Designing a minibinder against bacterial dihydrofolate reductase

The target is a bacterial dihydrofolate reductase: MHGRVFIAVSLDGFIARKDGSLDWLPGSDGASDQPAEDFGYQQFMDGIDVLVMGRHTFETVLSFGTWPYGDKRVIVLSSQLISLPDDLPVSVEVRNSSPTQLFRDLASEDLHNAYIDGGITIQRFLAAGLIDELIITRIPTLIGEGLPLFGALAQDIPLQHRETRTFENGFVQSRYAVQSAVSSD

The starting binder is: GPTFWELFRRWNGPNLTREERIRLMAMMMRAFREEYERSGGGGDARDFRYFFFFLMQAMLSVLDSMDDQ

In silico complex, binder last:
């Protein structure tokens, strides 16, 4: 079972301003102009067997009134009791387990690749040594402060660089393999 | 109604509550779906506009991070 991350940050390491604003991203001025480029997103998602998200992210997505993930399998991690309506897509499951136990269970179900999304969820899985790949798109803007992508770590996590792509709009995307000590048990 | 990008500008506006941001995201999903249907889109993972997915995941990550506040 392999945890994979695909996310964008400011050049100085933030996912958003402190107040949550994304006004530093293209399109934030309300213009309809947008890149024709997917920055490798489709190729990344084609390799994903399951999405993992926290309870609050799940509740937010439910409030949209339309499920955006189609038939992709989604695991909602929660240590708290969740009342799950019976009319949810069959691809949605709730688990009350640690990140490590979840990955053991998913491996026993013949799943291989998990997309780990959400700033806090990424930090939890990274700290547990369950992230194998980071695909990070750096936006060419310094915002000075904000919500960080990475949190506190008990120890350094060495990375092996695999690939860097550059794009005409100044985005730089790097793929790293994560060499986590937790995988050695 | 408002376009996806007009709604994204509002999402980035000052003094929004978590509930207001979630409501704006729901409106953005509706605007995207309406535009997709008008353009005659297909039924697979290519149904999402690629940069839209970047923005959706960024907004969800923001809300996830702010829940600890």
């Amino acid at each position: 079972m392999h945890g994979r991350v695909f996310i964008a940050v400011s050049l100085d390491g933030f996912i958003a301003r402190k107040d949550g604003s994304l006004d530093w991203l293209p399109g934030s001025d309300g213009a309809s102009d947008q890149p024709a480029e997917d920055f490798g997103y489709q190729q990344f998602m084609d390799g994903i067997d399951v999405l993992v998200m926290g309870r609050h992210t799940f509740e937010t997505v439910l409030s949209f009134g339309t499920w955006p993930y189609g038939d992709k399998r989604v695991i909602v991690l929660s240590s708290q009791l969740i009342s799950l309506p019976d009319d949810l897509p069959v691809s949605v499951e709730v688990r009350n387990s640690s990140p490590t136990q979840l990955f053991r269970d998913l491996a026993s179900e013949d799943l291989h690749n998990a997309y780990i999304d959400g700033g806090i969820t990424i930090q939890r899985f990274l700290a547990a040594g369950l992230i194998d790949e980071l695909i990070i798109t750096r936006i060419p803007t310094l915002i000075g402060e904000g919500l960080p992508l990475f949190g506190a770590l008990a120890q350094d996590i060495p990375l092996q660089h695999r690939e860097t792509r550059t794009f005409e709009n100044g985005f730089v995307q790097s793929r790293y393999a994560v060499q986590s000590a937790v995988s050695s048990d | 109604g408002p376009t996806f990008w007009e709604l994204f500008r509002r999402w980035n506006g000052p003094n929004l509550t978590r509930e207001e941001r979630i409501r704006l995201m729901a409106m953005m999903m509706r605007a995207f779906r309406e535009e997709y249907e008008r353009s005659g889109g297909g039924g697979d993972a290519r149904d999402f506009r690629y940069f839209f997915f970047f923005l959706m995941q960024a907004m969800l990550s923001v809300l996830d991070s702010m829940d600890d506040q």

All structures and outcomes here are computed predictions, and none has been tested in the laboratory.

What do the binder changes Met29→Tyr and Ala58→Gln do? Met29, in helix 2, rests against the target's Phe64 and Pro68, and Ala58, in helix 3, against its Leu22. Predicted affinity rises, and this variant becomes the template, the design on which further changes are made. Tyr29 adds contact with the target's Thr66, while Gln58 hydrogen-bonds to the backbone of its Ala8 and Ile15. The longer amide plausibly satisfies polar groups beyond alanine's reach, though either change could be responsible.

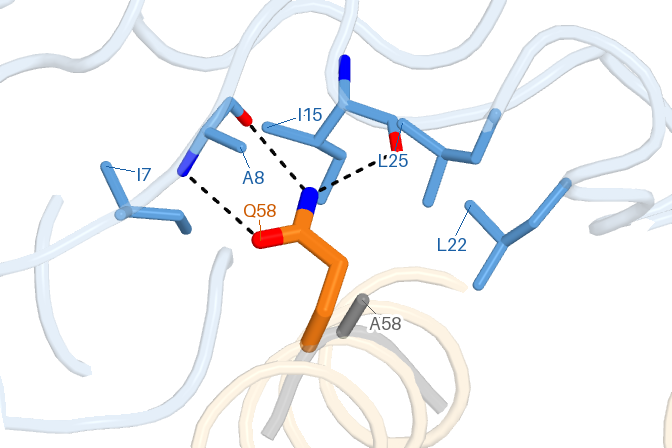
Ala58→Gln near the target's Ala8, Ile15 and Leu22, with the old side chain gray, the new one orange and target residues blue. In every panel, a dashed line is a polar contact in that particular model; the discussion ignores those that don't recur across predictions.

How does the template respond to Arg21→Asn, Met25→Lys and Gln69→Asp? Arg21 hydrogen-bonds to the target backbone at Asp19 and Gly20, Met25 lies against the target's Phe64, and Gln69 grazes its Ile120. The variant is a far poorer predicted binder and is dropped. It cannot be placed reliably on the target, so its contacts are unknown. Losing arginine's reach and putting a charge beside an aromatic ring are both possible causes.

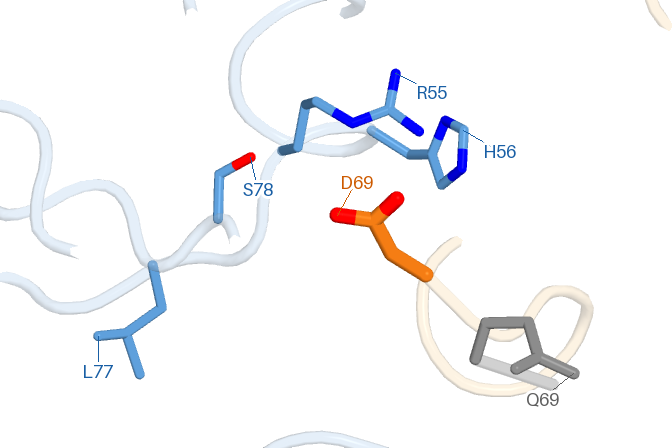
Gln69→Asp, overlaid on the earlier design's pose, near the target's Arg55, His56, Leu77 and Ser78.

What follows from Asn12→Gln, Phe51→Tyr and Leu55→Glu? Asn12 hydrogen-bonds to the target loop from Ser21 to Asp23, Phe51 meets the target's Pro35, and Leu55 brushes its Leu25. Predicted affinity falls sharply, and the template stays. Gln12 still bonds to the loop but lets go of Ser21, Tyr51 only skims the target's Glu37, and Glu55 remains near its Leu25. A carboxylate beside that leucine may be costly, as may the altered grip on the loop.

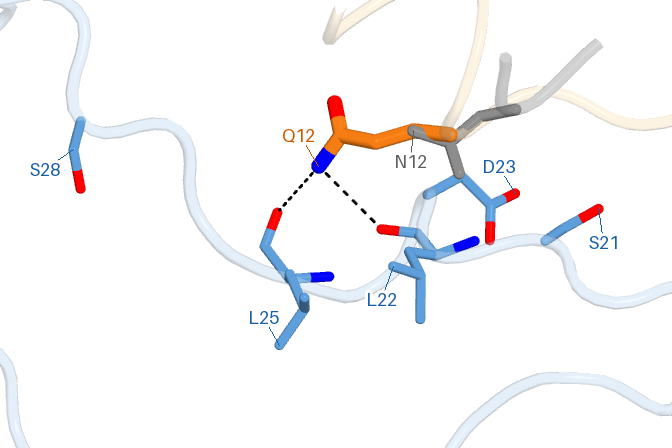
Asn12→Gln beside the target's Ser21, Leu22, Asp23 and Leu25.

What happens with Phe8→Val, Ile22→Val and Phe53→Asn? Phe8 covers the target's Leu22, Gly27 and Ser28, Ile22 touches its Thr60, and Phe53 leans on its Tyr41. The set is predicted to be beneficial and enters the template. Val8 makes little contact and Val22 keeps the threonine, while Asn53 stays against the tyrosine and adds a hydrogen bond to the target's Asp38. An amide may suit this partly polar patch better than a ring, but its contribution is not isolated.

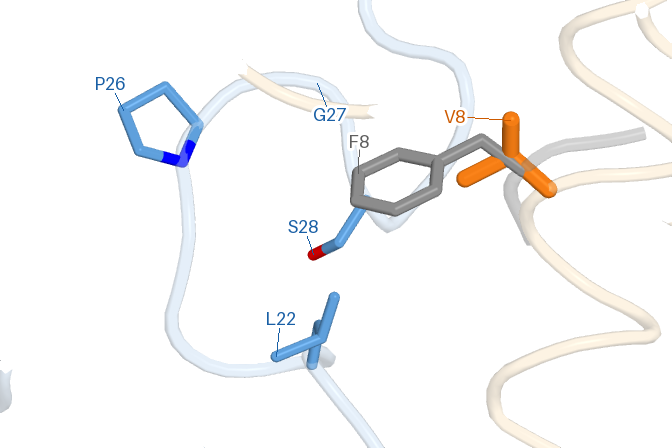
Phe8→Val beside the target's Leu22, Pro26, Gly27 and Ser28.

How do Val62→Met and Asp68→Trp fare? Val62 sits against the target's Ile15, Ala16 and Gly20, and Asp68 against its Ile120. The pair is far inferior by the score and is discarded. Met62 trades the target's Ile15 for Leu147, and Trp68 finds no new partner. Methionine may be too long for this site, or tryptophan may add bulk with little return.

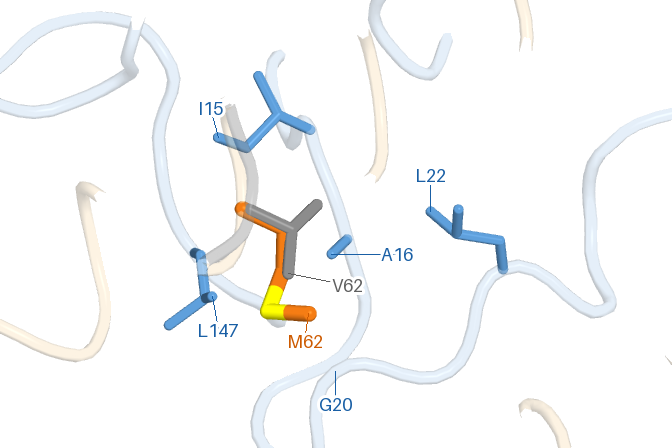
Val62→Met among the target's Ile15, Ala16, Gly20, Leu22 and Leu147.

What comes of Tyr29→Met, Gln57→Pro and Asp68→Leu? Tyr29 spans the target's Phe64, Thr66 and Pro68, Gln57 hydrogen-bonds to its Tyr41, and Asp68 touches its Ile120. Predicted affinity rises, and all three are carried forward. Met29 keeps only the phenylalanine, Pro57 rests on the tyrosine without a hydrogen bond, and Leu68 has no lasting partner. These contacts do not explain the gain. Proline can bend a helix, so a shift in fit is conceivable, and the binder's Asn12 now pairs backbone to backbone with the target's Leu22 and Asp23.

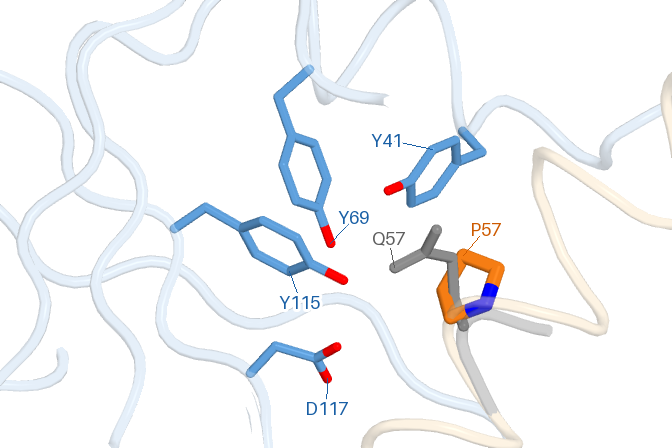
Gln57→Pro near the target's Tyr41, Tyr69, Tyr115 and Asp117.

What is the effect of Tyr50→Arg with Asp64→Glu? Tyr50 hydrogen-bonds to the backbone of the target's Pro26 and nestles among that residue, Gly27, Pro35 and Phe39. Asp64 bonds to the target's backbone from Gly119 to Thr121, where a helix begins and free amide groups welcome a carboxylate. The pair is predicted to be strongly deleterious and is not kept. Glu64 preserves those bonds and adds one to the target's Thr57, but Arg50 abandons the tyrosine's site for the target's Gln34. The lost ring is the likelier cause.

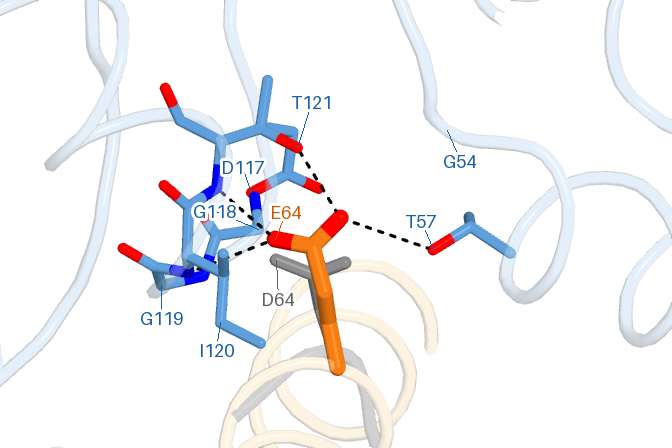
Asp64→Glu near the target's Thr57 and its stretch from Asp117 to Thr121.

Where do Trp5→Met, Met29→Tyr and Tyr50→Arg lead? Trp5 lies over the target's Gly30, Ala31 and Gln34, Met29 on its Phe64, and Tyr50 between its Pro26 and Phe39. Predicted affinity falls steeply, leaving the template in place. Met5 loses the alanine, Tyr29 regains its wider footprint, and Arg50 swings toward the target's Ala36, Glu37 and Asp38. Even acidic neighbors apparently do not repay arginine for the lost aromatic packing.

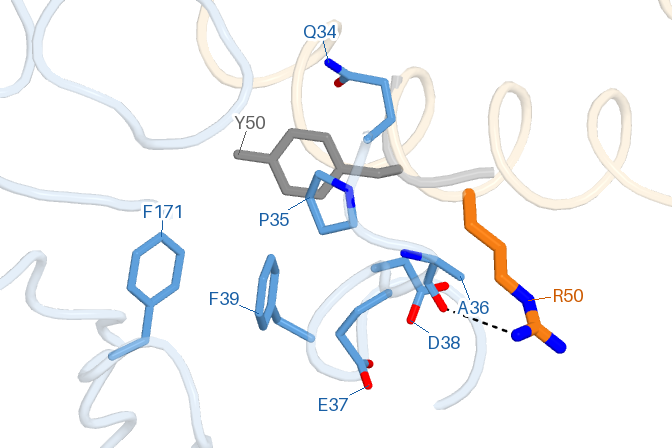
Tyr50→Arg beside the target's Gln34 to Phe39 and Phe171.

And Trp5→Met together with Val62→Ala? Trp5 has the same partners as before, and Val62 touches the target's Ile15, Ala16, Gly20 and Leu22. The step is predicted to be neutral, and the template is unchanged. Met5 retains only the target's Gly30, and Ala62 makes only faint contact. Unless the effects cancel, neither original side chain is essential, which suggests that Met5 was not the main problem in the previous step.

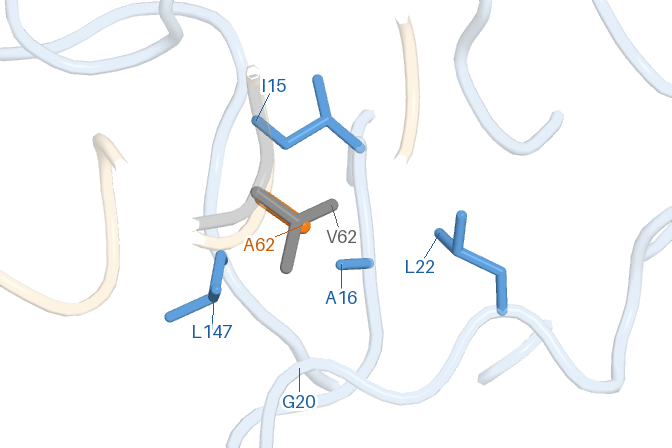
Val62→Ala among the target's Ile15, Ala16, Gly20, Leu22 and Leu147.

What do Phe51→Ser and Phe54→Ala bring? Phe51 just reaches the target's Gln34, whereas Phe54 is surrounded by its Phe6, Ala8, Phe39, Thr137 and Phe171. This is a much poorer predicted binder and is set aside. Neither new residue holds a steady contact. Emptying the largely hydrophobic pocket around the binder's Phe54 probably costs most, although that change is not tested alone.

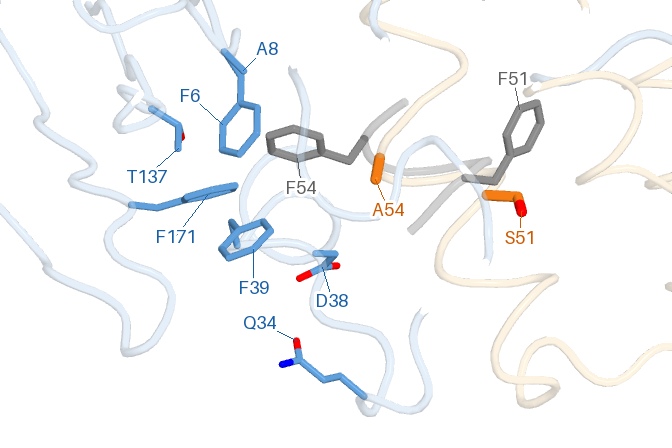
Phe54→Ala and Phe51→Ser with the target's Phe6, Ala8, Gln34, Phe39, Thr137 and Phe171.

What if only Met29→Tyr and Tyr50→Arg are made? Met29 touches the target's Phe64, and Tyr50 fills the site by its Pro26 and Phe39. The pair is predicted to be very harmful and is rejected. Tyr29 again adds the target's Thr66 and Pro68, while Arg50 merely skirts its Gly27, Gln34 and Pro35. Since earlier templates carried Tyr29, suspicion falls mainly on the arginine.

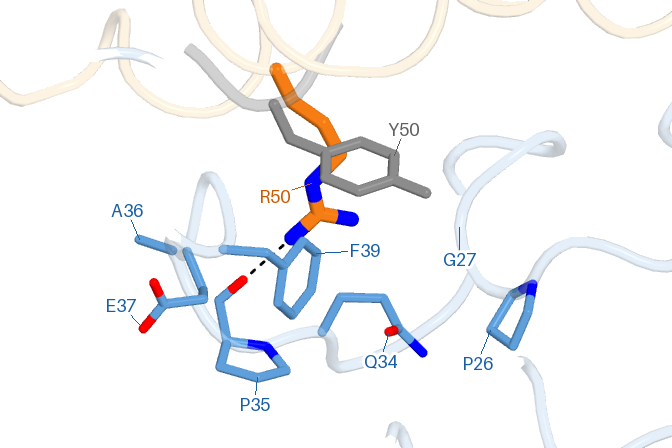
Tyr50→Arg near the target's Pro26, Gly27, Gln34, Pro35 and Phe39.

How do Met29→Ile and Tyr50→Trp compare with the template? Met29 contacts the target's Phe64, and Tyr50 both packs and bonds at its Pro26. The variant is inferior by the score and goes no further. Ile29 keeps the phenylalanine, and Trp50 keeps much of the packing but loses the backbone hydrogen bond. Tyrosine's hydroxyl may therefore matter as well as its ring, though the branched isoleucine could also contribute, as the binder's nearby Arg33 loses its hold on the target.

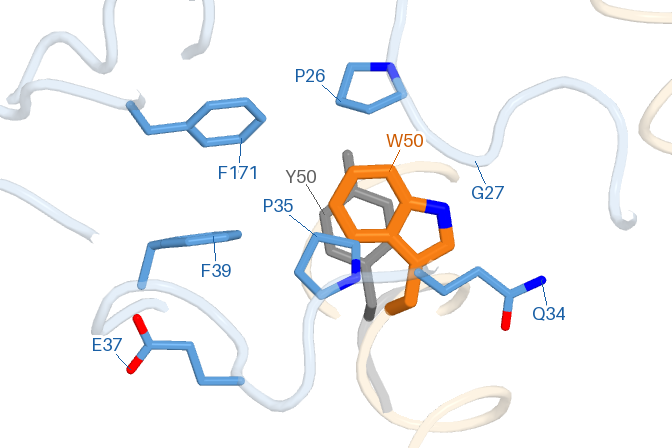
Tyr50→Trp near the target's Pro26, Gly27, Pro35 and Phe39.

What results from combining Met29→Tyr, Tyr50→Arg and Asp64→Glu? The original residues meet the target at Phe64, around Pro26, and from Gly118 to Thr121, respectively. Predicted affinity falls, and the template stands. Tyr29 spreads out as before, Glu64 keeps the aspartate's hydrogen bonds, and Arg50 lies against the target's Glu37 and Asp38. The vacated tyrosine site is again the likely cost, but the contacts do not show why the loss is milder than with either pair containing Arg50.

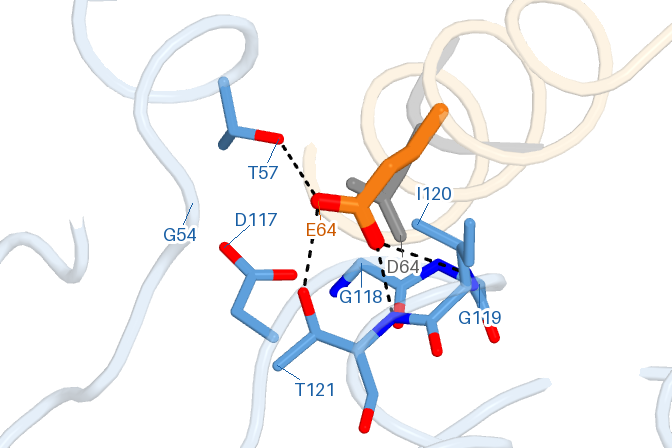
Asp64→Glu with the target's Gly54, Thr57 and Gly118 to Thr121.

What about Asp47→Ala alongside Tyr50→Arg and Asp64→Glu? Asp47 lightly touches the target's Gln34, Tyr50 sits by its Pro26, and Asp64 caps the helix at its Gly119. The set is predicted to be severely deleterious and is not adopted. Ala47 has no steady partner, Glu64 keeps the cap, and Arg50 bonds to the backbone of the target's Gly27. A backbone bond without the ring's packing appears insufficient.

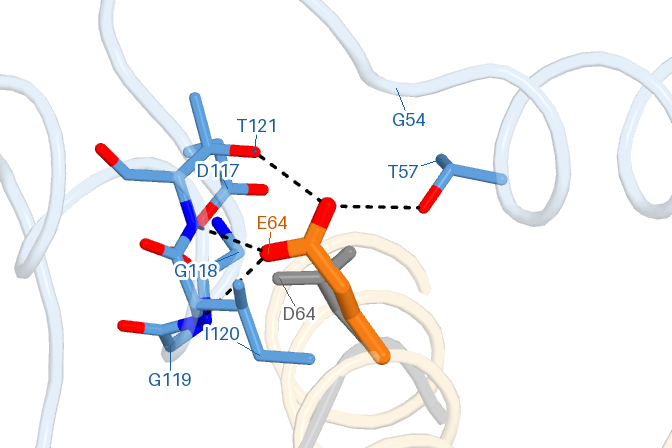
Asp64→Glu beside the target's Thr57, Gly119, Ile120 and Thr121.

How does the binder take Met29→Tyr, Tyr50→Arg and Phe51→Ser? Met29 meets the target's Phe64, Tyr50 occupies the site at its Pro26 and Phe39, and Phe51 grazes its Gln34. Predicted affinity falls a long way, so the template is retained. Tyr29 broadens its contact, Ser51 brushes the target's Ala36, and Arg50 lies along its Ala36 to Asp38. A smaller neighbor does not seem to help arginine replace the ring.

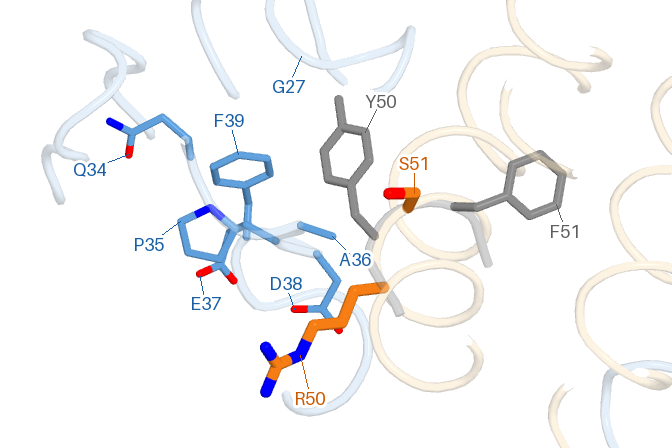
Tyr50→Arg and Phe51→Ser near the target's Gly27 and Gln34 to Phe39.

What do Met25→Ser, Leu63→Gln and Asp64→His do? Met25 lies on the target's Phe64, Leu63 skims its Thr60, and Asp64 accepts hydrogen bonds from its backbone at Gly119 to Thr121. The result is a poorer predicted binder and is left behind. Ser25 still touches the phenylalanine, and Gln63 stays peripheral. His64 bonds to the target's Gly54, Thr57 and Thr121 but gives up the backbone cap. That cap may be worth more than its replacements, though the other changes also remove hydrophobic surface.

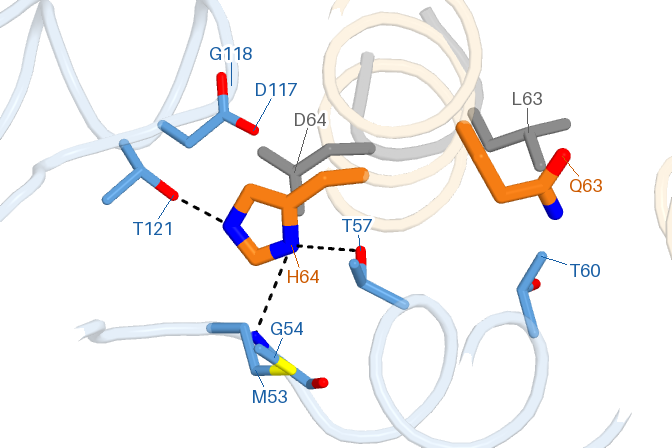
Asp64→His and Leu63→Gln with the target's Met53, Gly54, Thr57, Thr60 and Thr121.

What is the outcome of Phe51→Tyr and Val62→Ile? Phe51 sits at the edge of the target's Gln34, and Val62 against its Ile15, Ala16, Gly20 and Leu22. The pair is predicted to be harmful and is not retained. Tyr51 has no stable contact, and Ile62 keeps valine's partners. Crowding at position 62 would fit the results with methionine and alanine, but Tyr51 also appeared in an earlier losing step, so the cause remains open.

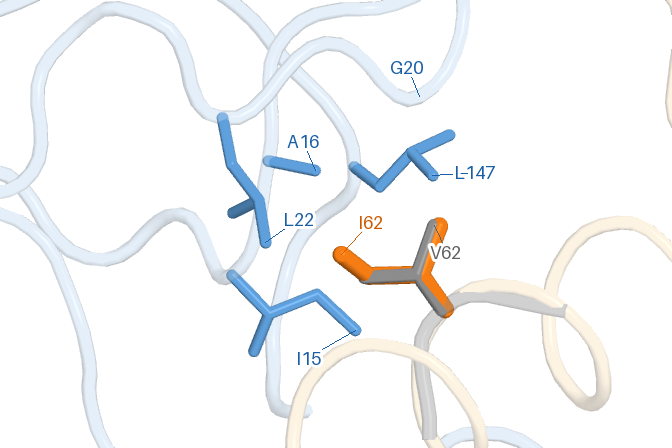
Val62→Ile among the target's Ile15, Ala16, Gly20, Leu22 and Leu147.

The best design is the template from the sixth step, a far better predicted binder than the start, with a confidently modelled interface. It carries Phe8→Val, Ile22→Val, Phe53→Asn, Gln57→Pro, Ala58→Gln and Asp68→Leu, with Met29 restored.

Its sequence is: GPTFWELVRRWNGPNLTREERVRLMAMMMRAFREEYERSGGGGDARDFRYFFNFLMPQMLSVLDSMDLQ

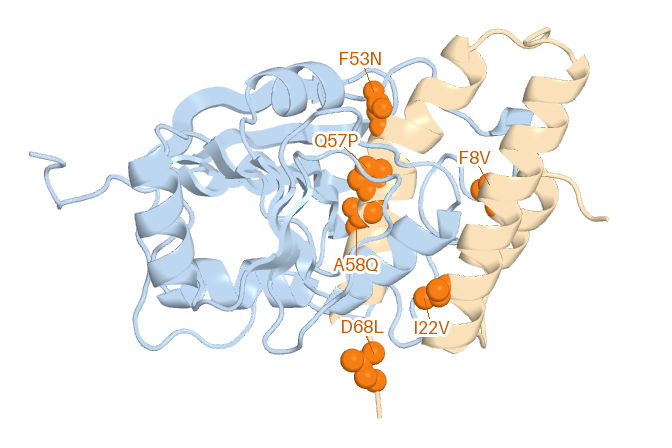
The final complex, with the target pale blue, the binder pale orange and side chains that differ from the start as orange spheres.

What does this target want from a binder? The predictions favor an interface carried mainly by helix 3, with tyrosine at position 50 to pack and hydrogen-bond at the target's Pro26, phenylalanine at 54 to fill the pocket by its Phe6 and Phe39, and a carboxylate at 64 to cap the helix at its Gly119. They also favor amides at 53 and 58, bonding to the target's Asp38 and to its Ala8 and Ile15 backbone, and a small side chain at 62. Pro57 belongs to the best combination, for unclear reasons. Outside helix 3, Asn12 and Arg21 hold the target loop from Asp19 to Asp23, and methionines at 25 and 29 cover its Phe64.

The predictions argue most consistently against arginine at binder position 50. More tentatively, since the changes came in groups, they disfavor tryptophan at 50, alanine at 54, histidine at 64, anything larger than valine at 62, and charges at 25 or 55.